# Editing a nanobody against a DUF4279 protein

The target is a DUF4279 domain-containing protein from Pseudomonadaceae.

Target sequence: MTSTVLVRLIVDTDSEKDMPATEVAAAVSRDFYHPEILDELIREVFNSALEKRYVAQISGLKKLKPEVGVSIRSDEGIRPSFHLSWETLCLISEAGAELDFDPYVF

Starting nanobody (numbered sequentially, like the target): QVQLVESGGGLVQAGGSLRLSCAASGFTLTPYSVWWYRQAPGKEREWVAAIFLRAGSTWYADSVKGRFTISRDNAKNTVYLQMNSLKPEDTAVYYCNVVQGLGPGDSENYWGQGTQVTVSA

Folding the sequences together gives this model.
């Protein structure tokens, strides 16, 4: 029985033109999953992207369209639940981000 | 008409404190995020701290965690950077940047003029 979670901050740096670039600005993962950990991982992925200056470097090029990608691999047919606090929802919204949630149940 | 003004820089001895202000006029800071950057001579711009004003989330670079605190006063349309335990390597021009979304690359962001912070040994 193993569940894993991967949270990524994904950015689209040029969605209009000849240089479509979907890049992973940061990623964090755990080899376990509980719904309450998502707030921590989302905060961590933003902090990682900001500290490494990746977002600032990309932002100097074009308008960013960010996406928070949550991938959960849940084994043995168990459906993963999730929980996001009001503060996390505000963070995602204020960043102008969409949320993509991919629960993989095996 | 739209202005973003940093203030509060100066000369301070190592171990001292300063509080920087980033005051906006001509627009309301909420719903924006406010980012502090710094740049020392001959070096690239370095991110320092950020606040997402609606969420209330604050973020800090590892080099300043535990020493710097970002806060806001909505009534004064101002964001502050409290800098404690200052070190000579904190010497830089500090800039605030107001953006909608992530980072300064959006064409609809605003930068202040910068305020000099000098920390003497």
């Amino acid at each position: 029985m193993t569940s894993t979670v991967l949270v990524r901050l994904i950015v689209d740096t040029d969605s209009e033109k000849d240089m479509p670039a979907t890049e992973v600005a940061a990623a964090v993962s755990r080899d376990f999953y509980h719904p309450e950990i998502l707030d921590e991982l989302i905060r961590e992925v933003f902090n990682s992207a900001l500290e490494k200056r990746y977002v600032a470097q990309i932002s100097g090029l074009k308008k960013l369209k960010p996406e928070v990608g949550v991938s959960i691999r849940s084994d043995e047919g168990i459906r993963p639940s999730f929980h996001l606090s009001w503060e996390t929802l505000c963070l995602i919204s204020e960043a102008g981000a969409e949320l993509d949630f991919d629960p993989y149940v095996f | 008409q739209v202005q973003l003004v940093e203030s509060g820089g100066g000369l301070v001895q190592a171990g001292g404190s300063l509080r920087l202000s980033c005051a906006a006029s001509g627009f309301t800071l909420t719903p924006y995020s406010v980012w502090w950057y710094r740049q020392a001579p001959g070096k690239e711009r370095e991110w320092v701290a950020a606040i997402f004003l609606r969420a209330g989330s604050t973020w800090y670079a590892d080099s300043v965690k535990g020493r710097f605190t970002i806060s806001r006063d909505n009534a004064k349309n101002t964001v502050y950077l409290q800098m404690n335990s200052l070190k000579p390597e904190d010497t830089a021009v500090y800039y605030c940047n107001v953006v909608q979304g992530l980072g300064p690359g959006d064409s609809e962001n605003y930068w202040g003029q910068g305020t000099q912070v000098t920390v003497s040994a």

All structures and binding effects here are computed predictions, not measurements.

## F52Y

Would swapping the starting design for the F52Y variant improve binding? No, the prediction is a setback. The binder's F52, in CDR2, rests against L91, E94 and A95 on a target helix. Tyrosine adds a hydroxyl that may be hard to accommodate on this largely nonpolar patch, but the variant yields no reliable pose to confirm that. F52 stays.

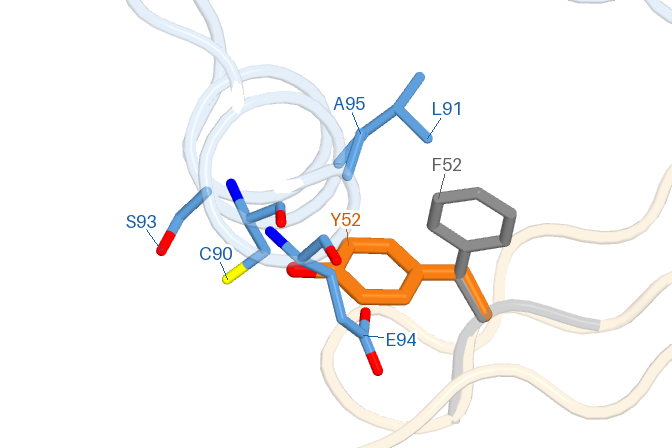
F52Y laid onto the earlier pose near target C90, L91, S93, E94 and A95, with the old side chain gray, the new one orange and target residues blue. The close-ups each come from a single predicted structure, whose polar contacts are dashed; a bond that most other predictions lack is treated as absent in the text.

## T58Q

How would you characterise the effect of T58Q? Neutral: predicted binding is about the same. The binder's T58, in CDR2, hydrogen-bonds to target R43 through its backbone, which glutamine could in principle do too. The variant's placement is too uncertain to tell, and the starting design remains the current lead.

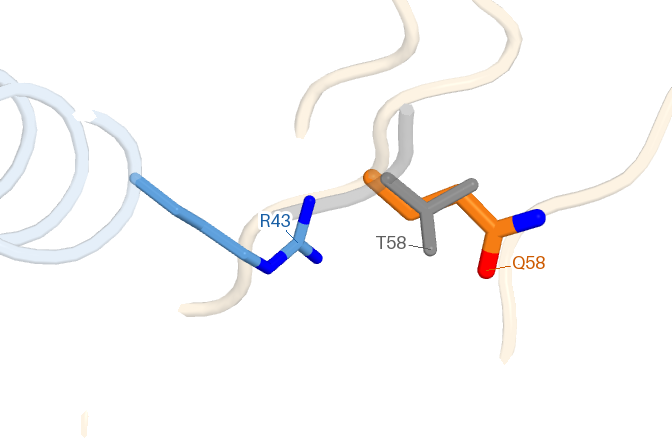
T58Q beside target R43.

## P104G

Suppose we only have budget for variants that improve binding. Does P104G qualify? It does; predicted binding goes up. The binder's P104, in CDR3, has no lasting contact with the target. Glycine merely grazes target L61 and L64, but the neighbouring binder residue G105 gains a backbone-to-backbone hydrogen bond with L61. Removing proline's constraining ring plausibly lets CDR3 settle against this target loop. The variant becomes the current lead.

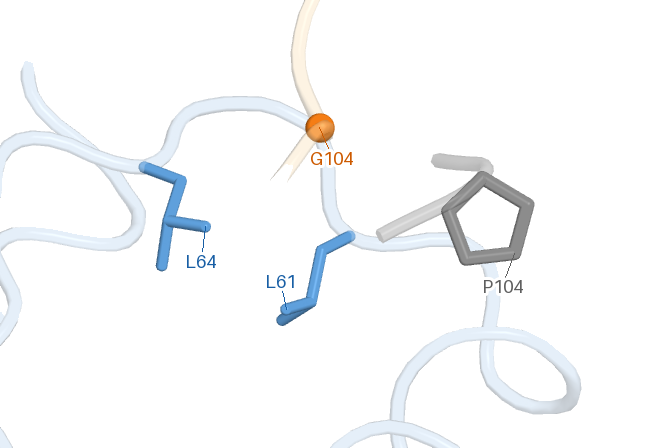
P104G near target L61 and L64, with the old binder laid onto the new pose.

## F52M

What affinity change should we expect from F52M? A decrease. Methionine meets the same target residues as phenylalanine, L91, E94 and A95, but the binder shifts. Its Y37 loses contact with target Y54 and Q57, and its R45 loses a hydrogen bond to Y54. A flexible chain may seat CDR2 less well than a flat ring, so F52 stays.

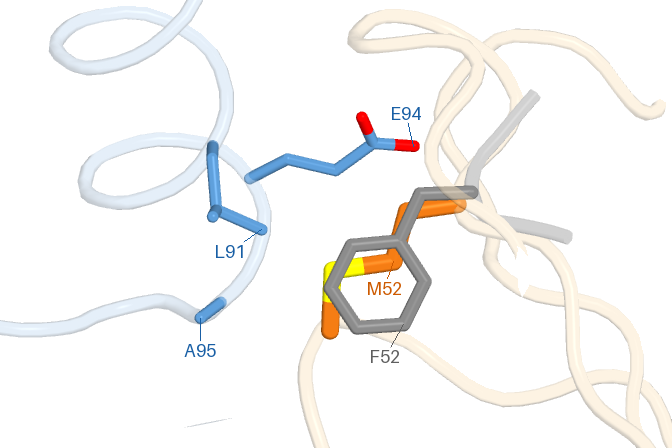
F52M against target L91, E94 and A95.

## S57M

Is S57M likely to hurt the interaction? No, predicted binding stays about the same. The binder's S57, in CDR2, only brushes target L91, whereas the longer methionine lies against both L91 and E87. The added contact brings no clear benefit in this design, and the edit is set aside.

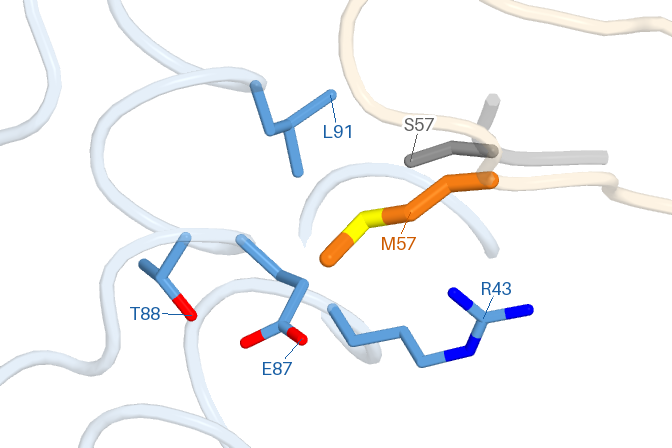
S57M near target R43, E87, T88 and L91.

## L53Y

Would trading the current lead for the L53Y variant help? No, it is a large predicted setback. The binder's L53 belongs to a stretch of CDR2 whose backbone hydrogen-bonds to target E94. A bulky aromatic ring might distort that stretch, although without a dependable pose this remains a guess. We keep leucine.

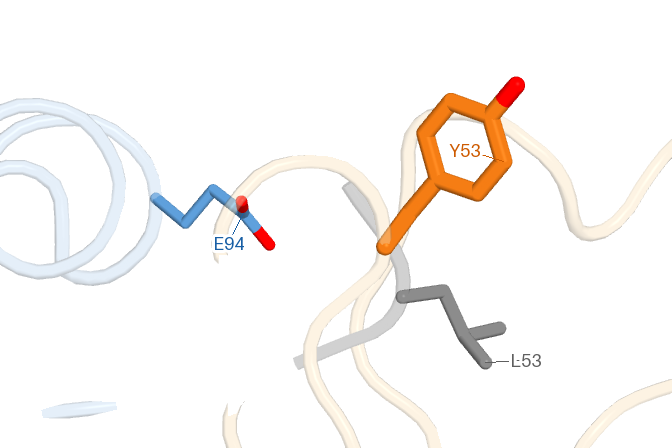
L53Y beside target E94.

## Y32P

How should we describe the effect of Y32P? Favourable: modelled binding improves. In the binder's CDR1, Y32 hardly reaches target E94, while proline sits against it. The binder also repositions, bringing W35 onto target V55 and S59, and Y37 onto V55. Proline may hold CDR1 in a shape that suits this seating.

The binder's Y37 and R45 give up the same contacts they lost with F52M, so those contacts appear dispensable. Y32P joins P104G in the current lead.

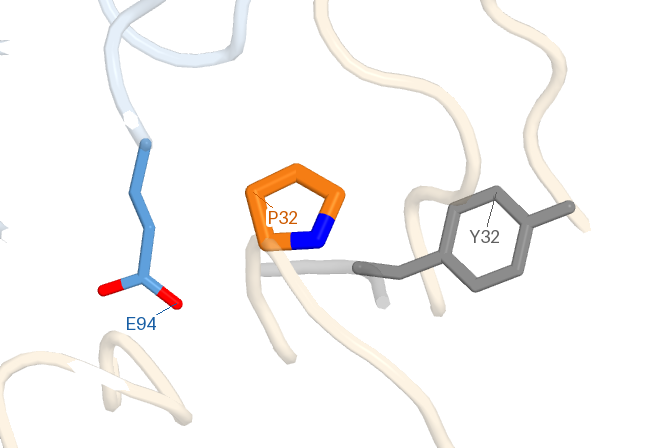
Y32P beside target E94.

## P32H

If only improvements earn a place, does P32H earn one? It doesn't; predicted binding goes down. Histidine makes only glancing contact with target E94, and the pose moves. The binder's L102 gains target P66, but its W35 loses target S59, and its Y37 and W47 both lose V55. This supports the idea that proline helps seat the binder on the target helix, and P32 is retained.

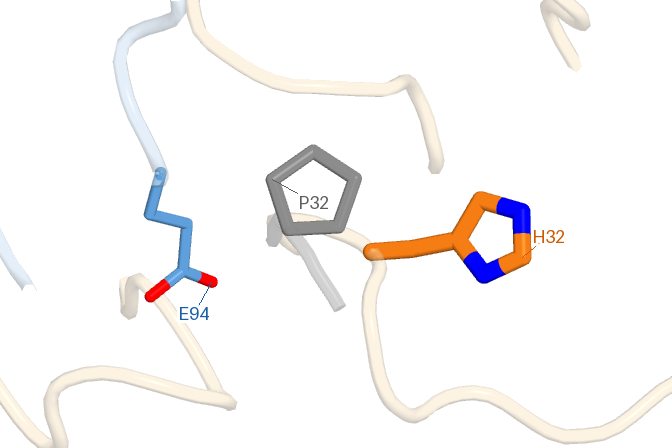
P32H beside target E94.

## P32Y and R54L

What is the expected affinity change when P32Y and R54L come together? A decrease. The restored tyrosine scarcely meets target E94. In the binder's CDR2, leucine keeps the packing and backbone hydrogen bond that R54 makes with E94, but loses target W86 and C90.

The pose shifts, with the same gains and losses elsewhere as for P32H. That casts suspicion on removing proline, though this variant cannot separate the two edits. The current lead is unchanged.

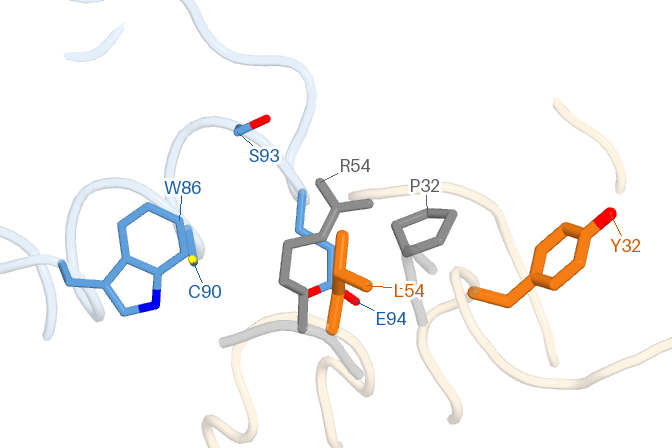
P32Y and R54L near target W86, C90, S93 and E94.

## F52W

Should we expect F52W to harm the interaction? Yes, it is predicted to hurt badly. No trustworthy pose emerges. Tryptophan's double ring may simply be too large for the space that the binder's F52 fills beside target L91, E94 and A95. Phenylalanine stays.

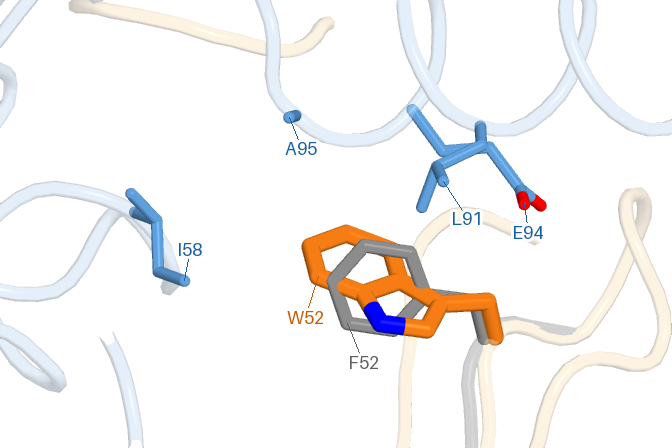
F52W near target I58, L91, E94 and A95.

## R54L and G101R

Would a variant carrying R54L and G101R improve on the current lead? Yes, the prediction is an improvement. The binder's L54 loses target W86 but keeps C90 and E94, including the backbone hydrogen bond. In CDR3, G101 has no stable contact, whereas arginine lies against target A95 and G96 and hydrogen-bonds to the backbones of I58 and A95. Its long side chain and multiple donors suit exposed carbonyls near helix ends.

As the pose shifts, the binder's D106 forms a salt bridge with target K63, and its S107 meets target G60. These gains make G101R a tempting explanation, but neither edit is tested alone. Both enter the current lead.

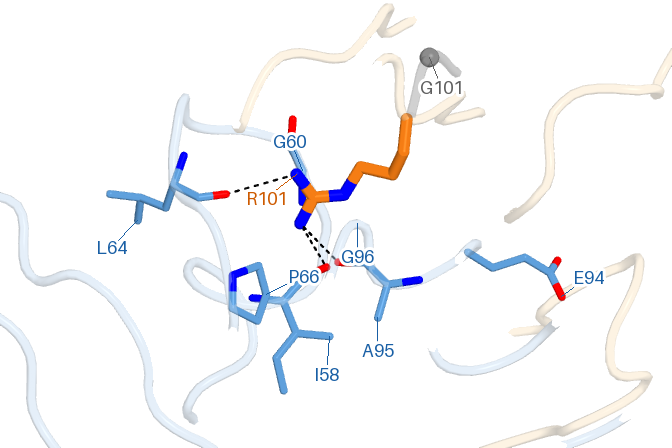
G101R among target I58, G60, L64, P66, E94, A95 and G96.

## S33L

How would you characterise S33L? Unfavourable: computed binding suffers. The binder's S33, in CDR1, skims target E94, and leucine adds only faint contact with target I58 and S59.

Elsewhere, the binder's W59 gains target F46 and its R101 bonds to the backbone of E94. However, binder W35 loses target L50 and I58, and W59 loses its hydrogen bond to target N47. The extra bulk seems to unsettle the tryptophans without packing well itself, so serine stays.

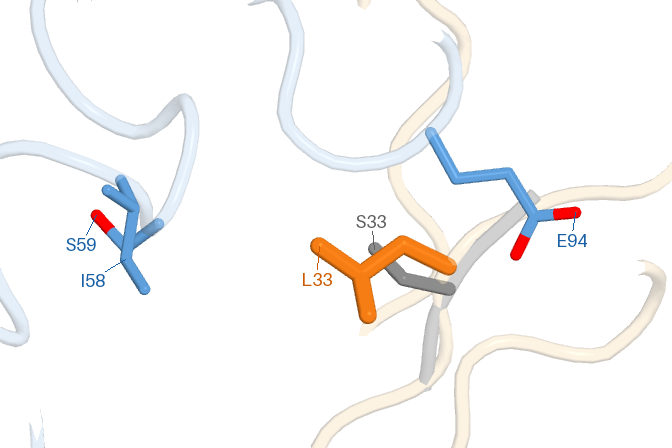
S33L near target I58, S59 and E94.

## S57M

Does S57M merit our budget when made on the current lead? It does; predicted binding rises. Where the binder's serine just grazes target L91, methionine now lies against R43 as well as E87 and L91. Its flexible, nonpolar chain can cover both a leucine and the hydrocarbon stems of charged residues.

The same edit was neutral earlier, so the intervening changes may have positioned it better. An edit's value can depend on the design around it. S57M is carried forward.

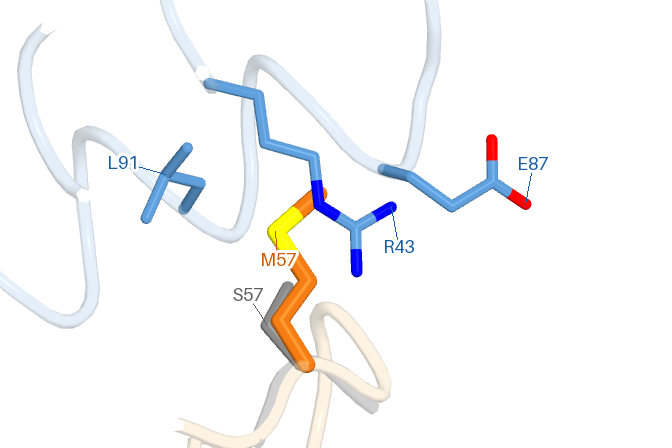
S57M against target R43, E87 and L91.

## G103P and G105S

What affinity change is expected from G103P with G105S? A decrease. Position 103, in the binder's CDR3, has no consistent target contact before or after. G105 lightly touches the target loop from K62 to K65, and serine loses even that.

The binder's Y37 trades target L61 for V55, and its R101 gains a bond to the backbone of target Q57, while binder S107 and N109 lose their hold on target G60. Replacing two glycines may restrict the bends CDR3 needs, but we cannot apportion the blame. Neither edit is kept.

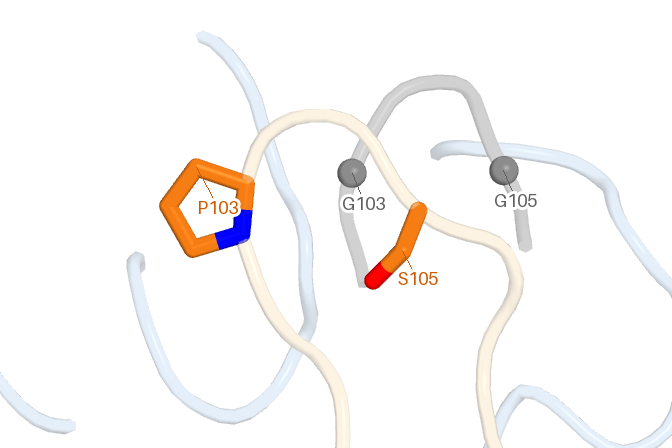
G103P and G105S, with the old binder laid onto the new pose and no target residue close enough to draw.

## G103P and D106E

Is pairing G103P with D106E likely to hurt? Yes, predicted binding weakens. The binder's P103 again finds no lasting contact. Glutamate preserves the charge of D106, yet the salt bridge and packing with target K63 disappear. The binder's S107 also loses target G60, although its Y37 gains V55 and its R101 gains E94.

The longer acid may fit poorly, or the proline shared with the previous variant may misdirect the loop. Neither is isolated, and the current lead stands.

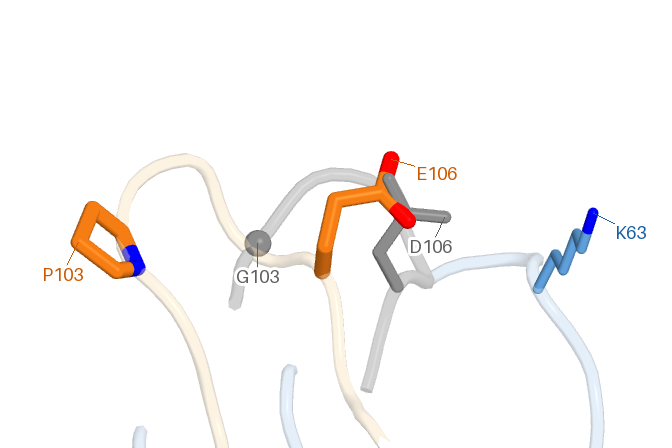
G103P and D106E, with target K63.

## F52Y

Would the current lead be better with F52Y? No, a setback is predicted. This time there is a pose to inspect, and tyrosine retains phenylalanine's contacts with target L91, E94 and A95. However, the binder's W35 loses target I58, and its M57 loses target E87. The hydroxyl may nudge the surrounding packing out of place, so F52 remains.

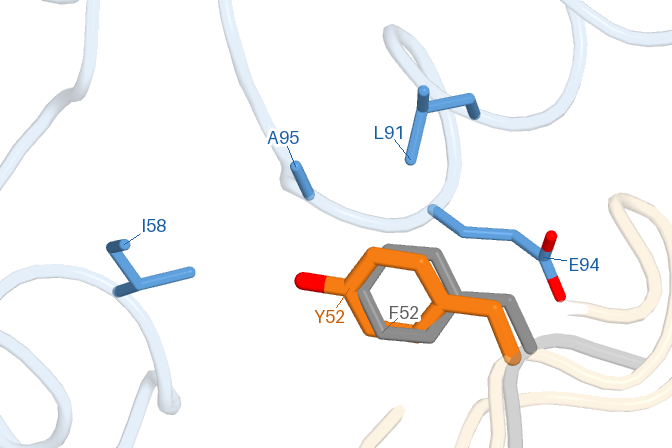
F52Y near target I58, L91, E94 and A95.

## F52M

How would you describe the effect of F52M on the current lead? Unfavourable: modelled binding falls. Methionine still touches target L91, E94 and A95, but the binder's M57 loses target E87 and its S107 loses target G60. Taken with tyrosine and tryptophan, this suggests that the site prefers phenylalanine's particular size and shape. The edit is dropped.

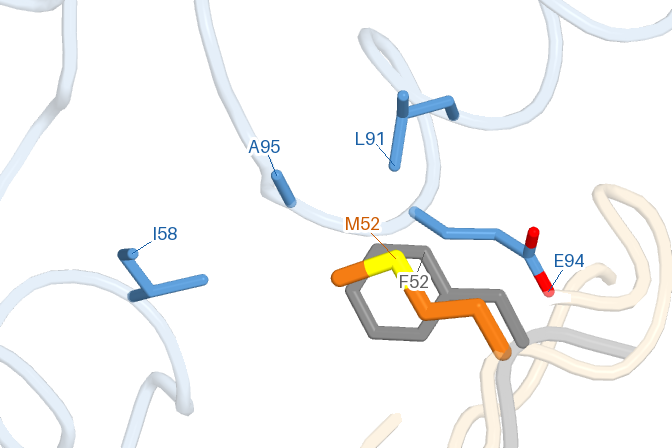
F52M near target I58, L91, E94 and A95.

## V99F

With a budget for improvements only, does V99F qualify? It doesn't; predicted binding drops sharply. The binder's V99, in CDR3, lightly touches target S59 and G60, and phenylalanine presses against both.

The binder's R101, though, loses its packing and hydrogen bond with target A95, instead meeting target K65 and bonding to the backbone of G96. Binder Y37 also loses target L61. The ring probably crowds a tight junction and displaces more useful contacts. Valine stays.

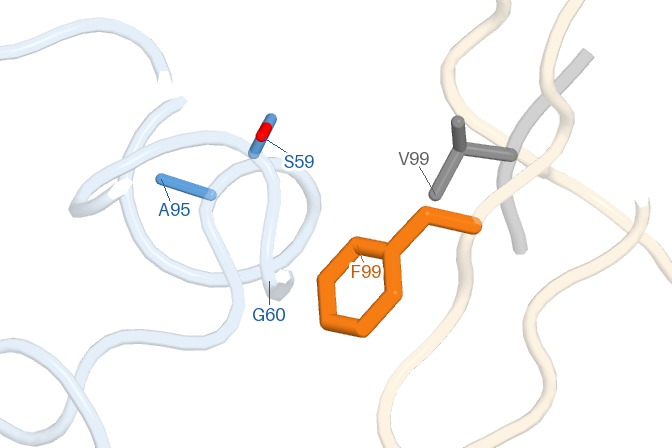
V99F near target S59, G60 and A95.

## What this target wants from a binder

The best design carries Y32P, R54L, S57M, G101R and P104G. It is predicted to bind far better than the starting nanobody, with moderate confidence in the modelled interface.

Final sequence: QVQLVESGGGLVQAGGSLRLSCAASGFTLTPPSVWWYRQAPGKEREWVAAIFLLAGMTWYADSVKGRFTISRDNAKNTVYLQMNSLKPEDTAVYYCNVVQRLGGGDSENYWGQGTQVTVSA

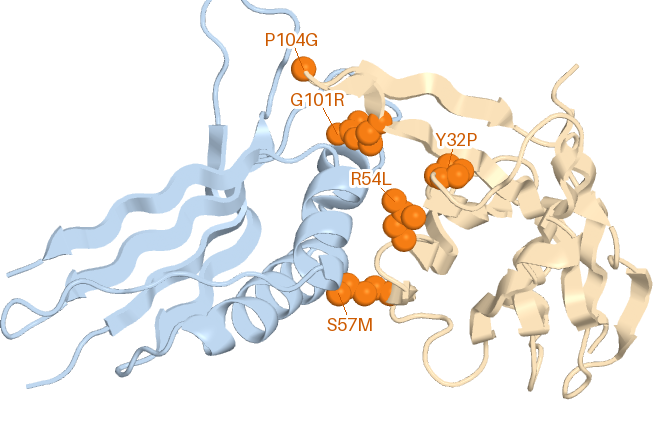
The final complex, with the target pale blue, the binder pale orange and the side chains that differ from the start shown as orange spheres.

At the target helix bearing C90, L91, E94 and A95, the predictions favour phenylalanine at binder position 52, with the backbone of binder residues 53 to 55 hydrogen-bonding to E94. Methionine at binder position 57 extends this patch to target R43 and E87, though its benefit appears only in the later design.

Aromatic residues cover the neighbouring helical surface: binder W35 on target V55, I58 and S59, binder W47 on target L50 and V55, and binder W59 on target N47, L50 and L91. The binder's K65 adds a salt bridge to target E51. These positions are not varied, but proline at 32 and a small residue at 33 appear to help seat them.

Along the target loop beginning at G60, the predictions favour a pliable CDR3, with glycine at 104 and the glycines at 103 and 105 left in place. The binder's R101, introduced together with L54, bonds to the backbones of target L64 and A95 in the final model. Binder D106 pairs with target K63, binder S107 and N109 bond to the backbone of target G60, and binder Y37, N109 and W111 lie against target L61.

The predictions discourage extra bulk at binder positions 33, 53 and 99, replacing F52 or P32, and the paired CDR3 edits containing G103P. They favour side chains that fit the available space while leaving their neighbours' contacts intact.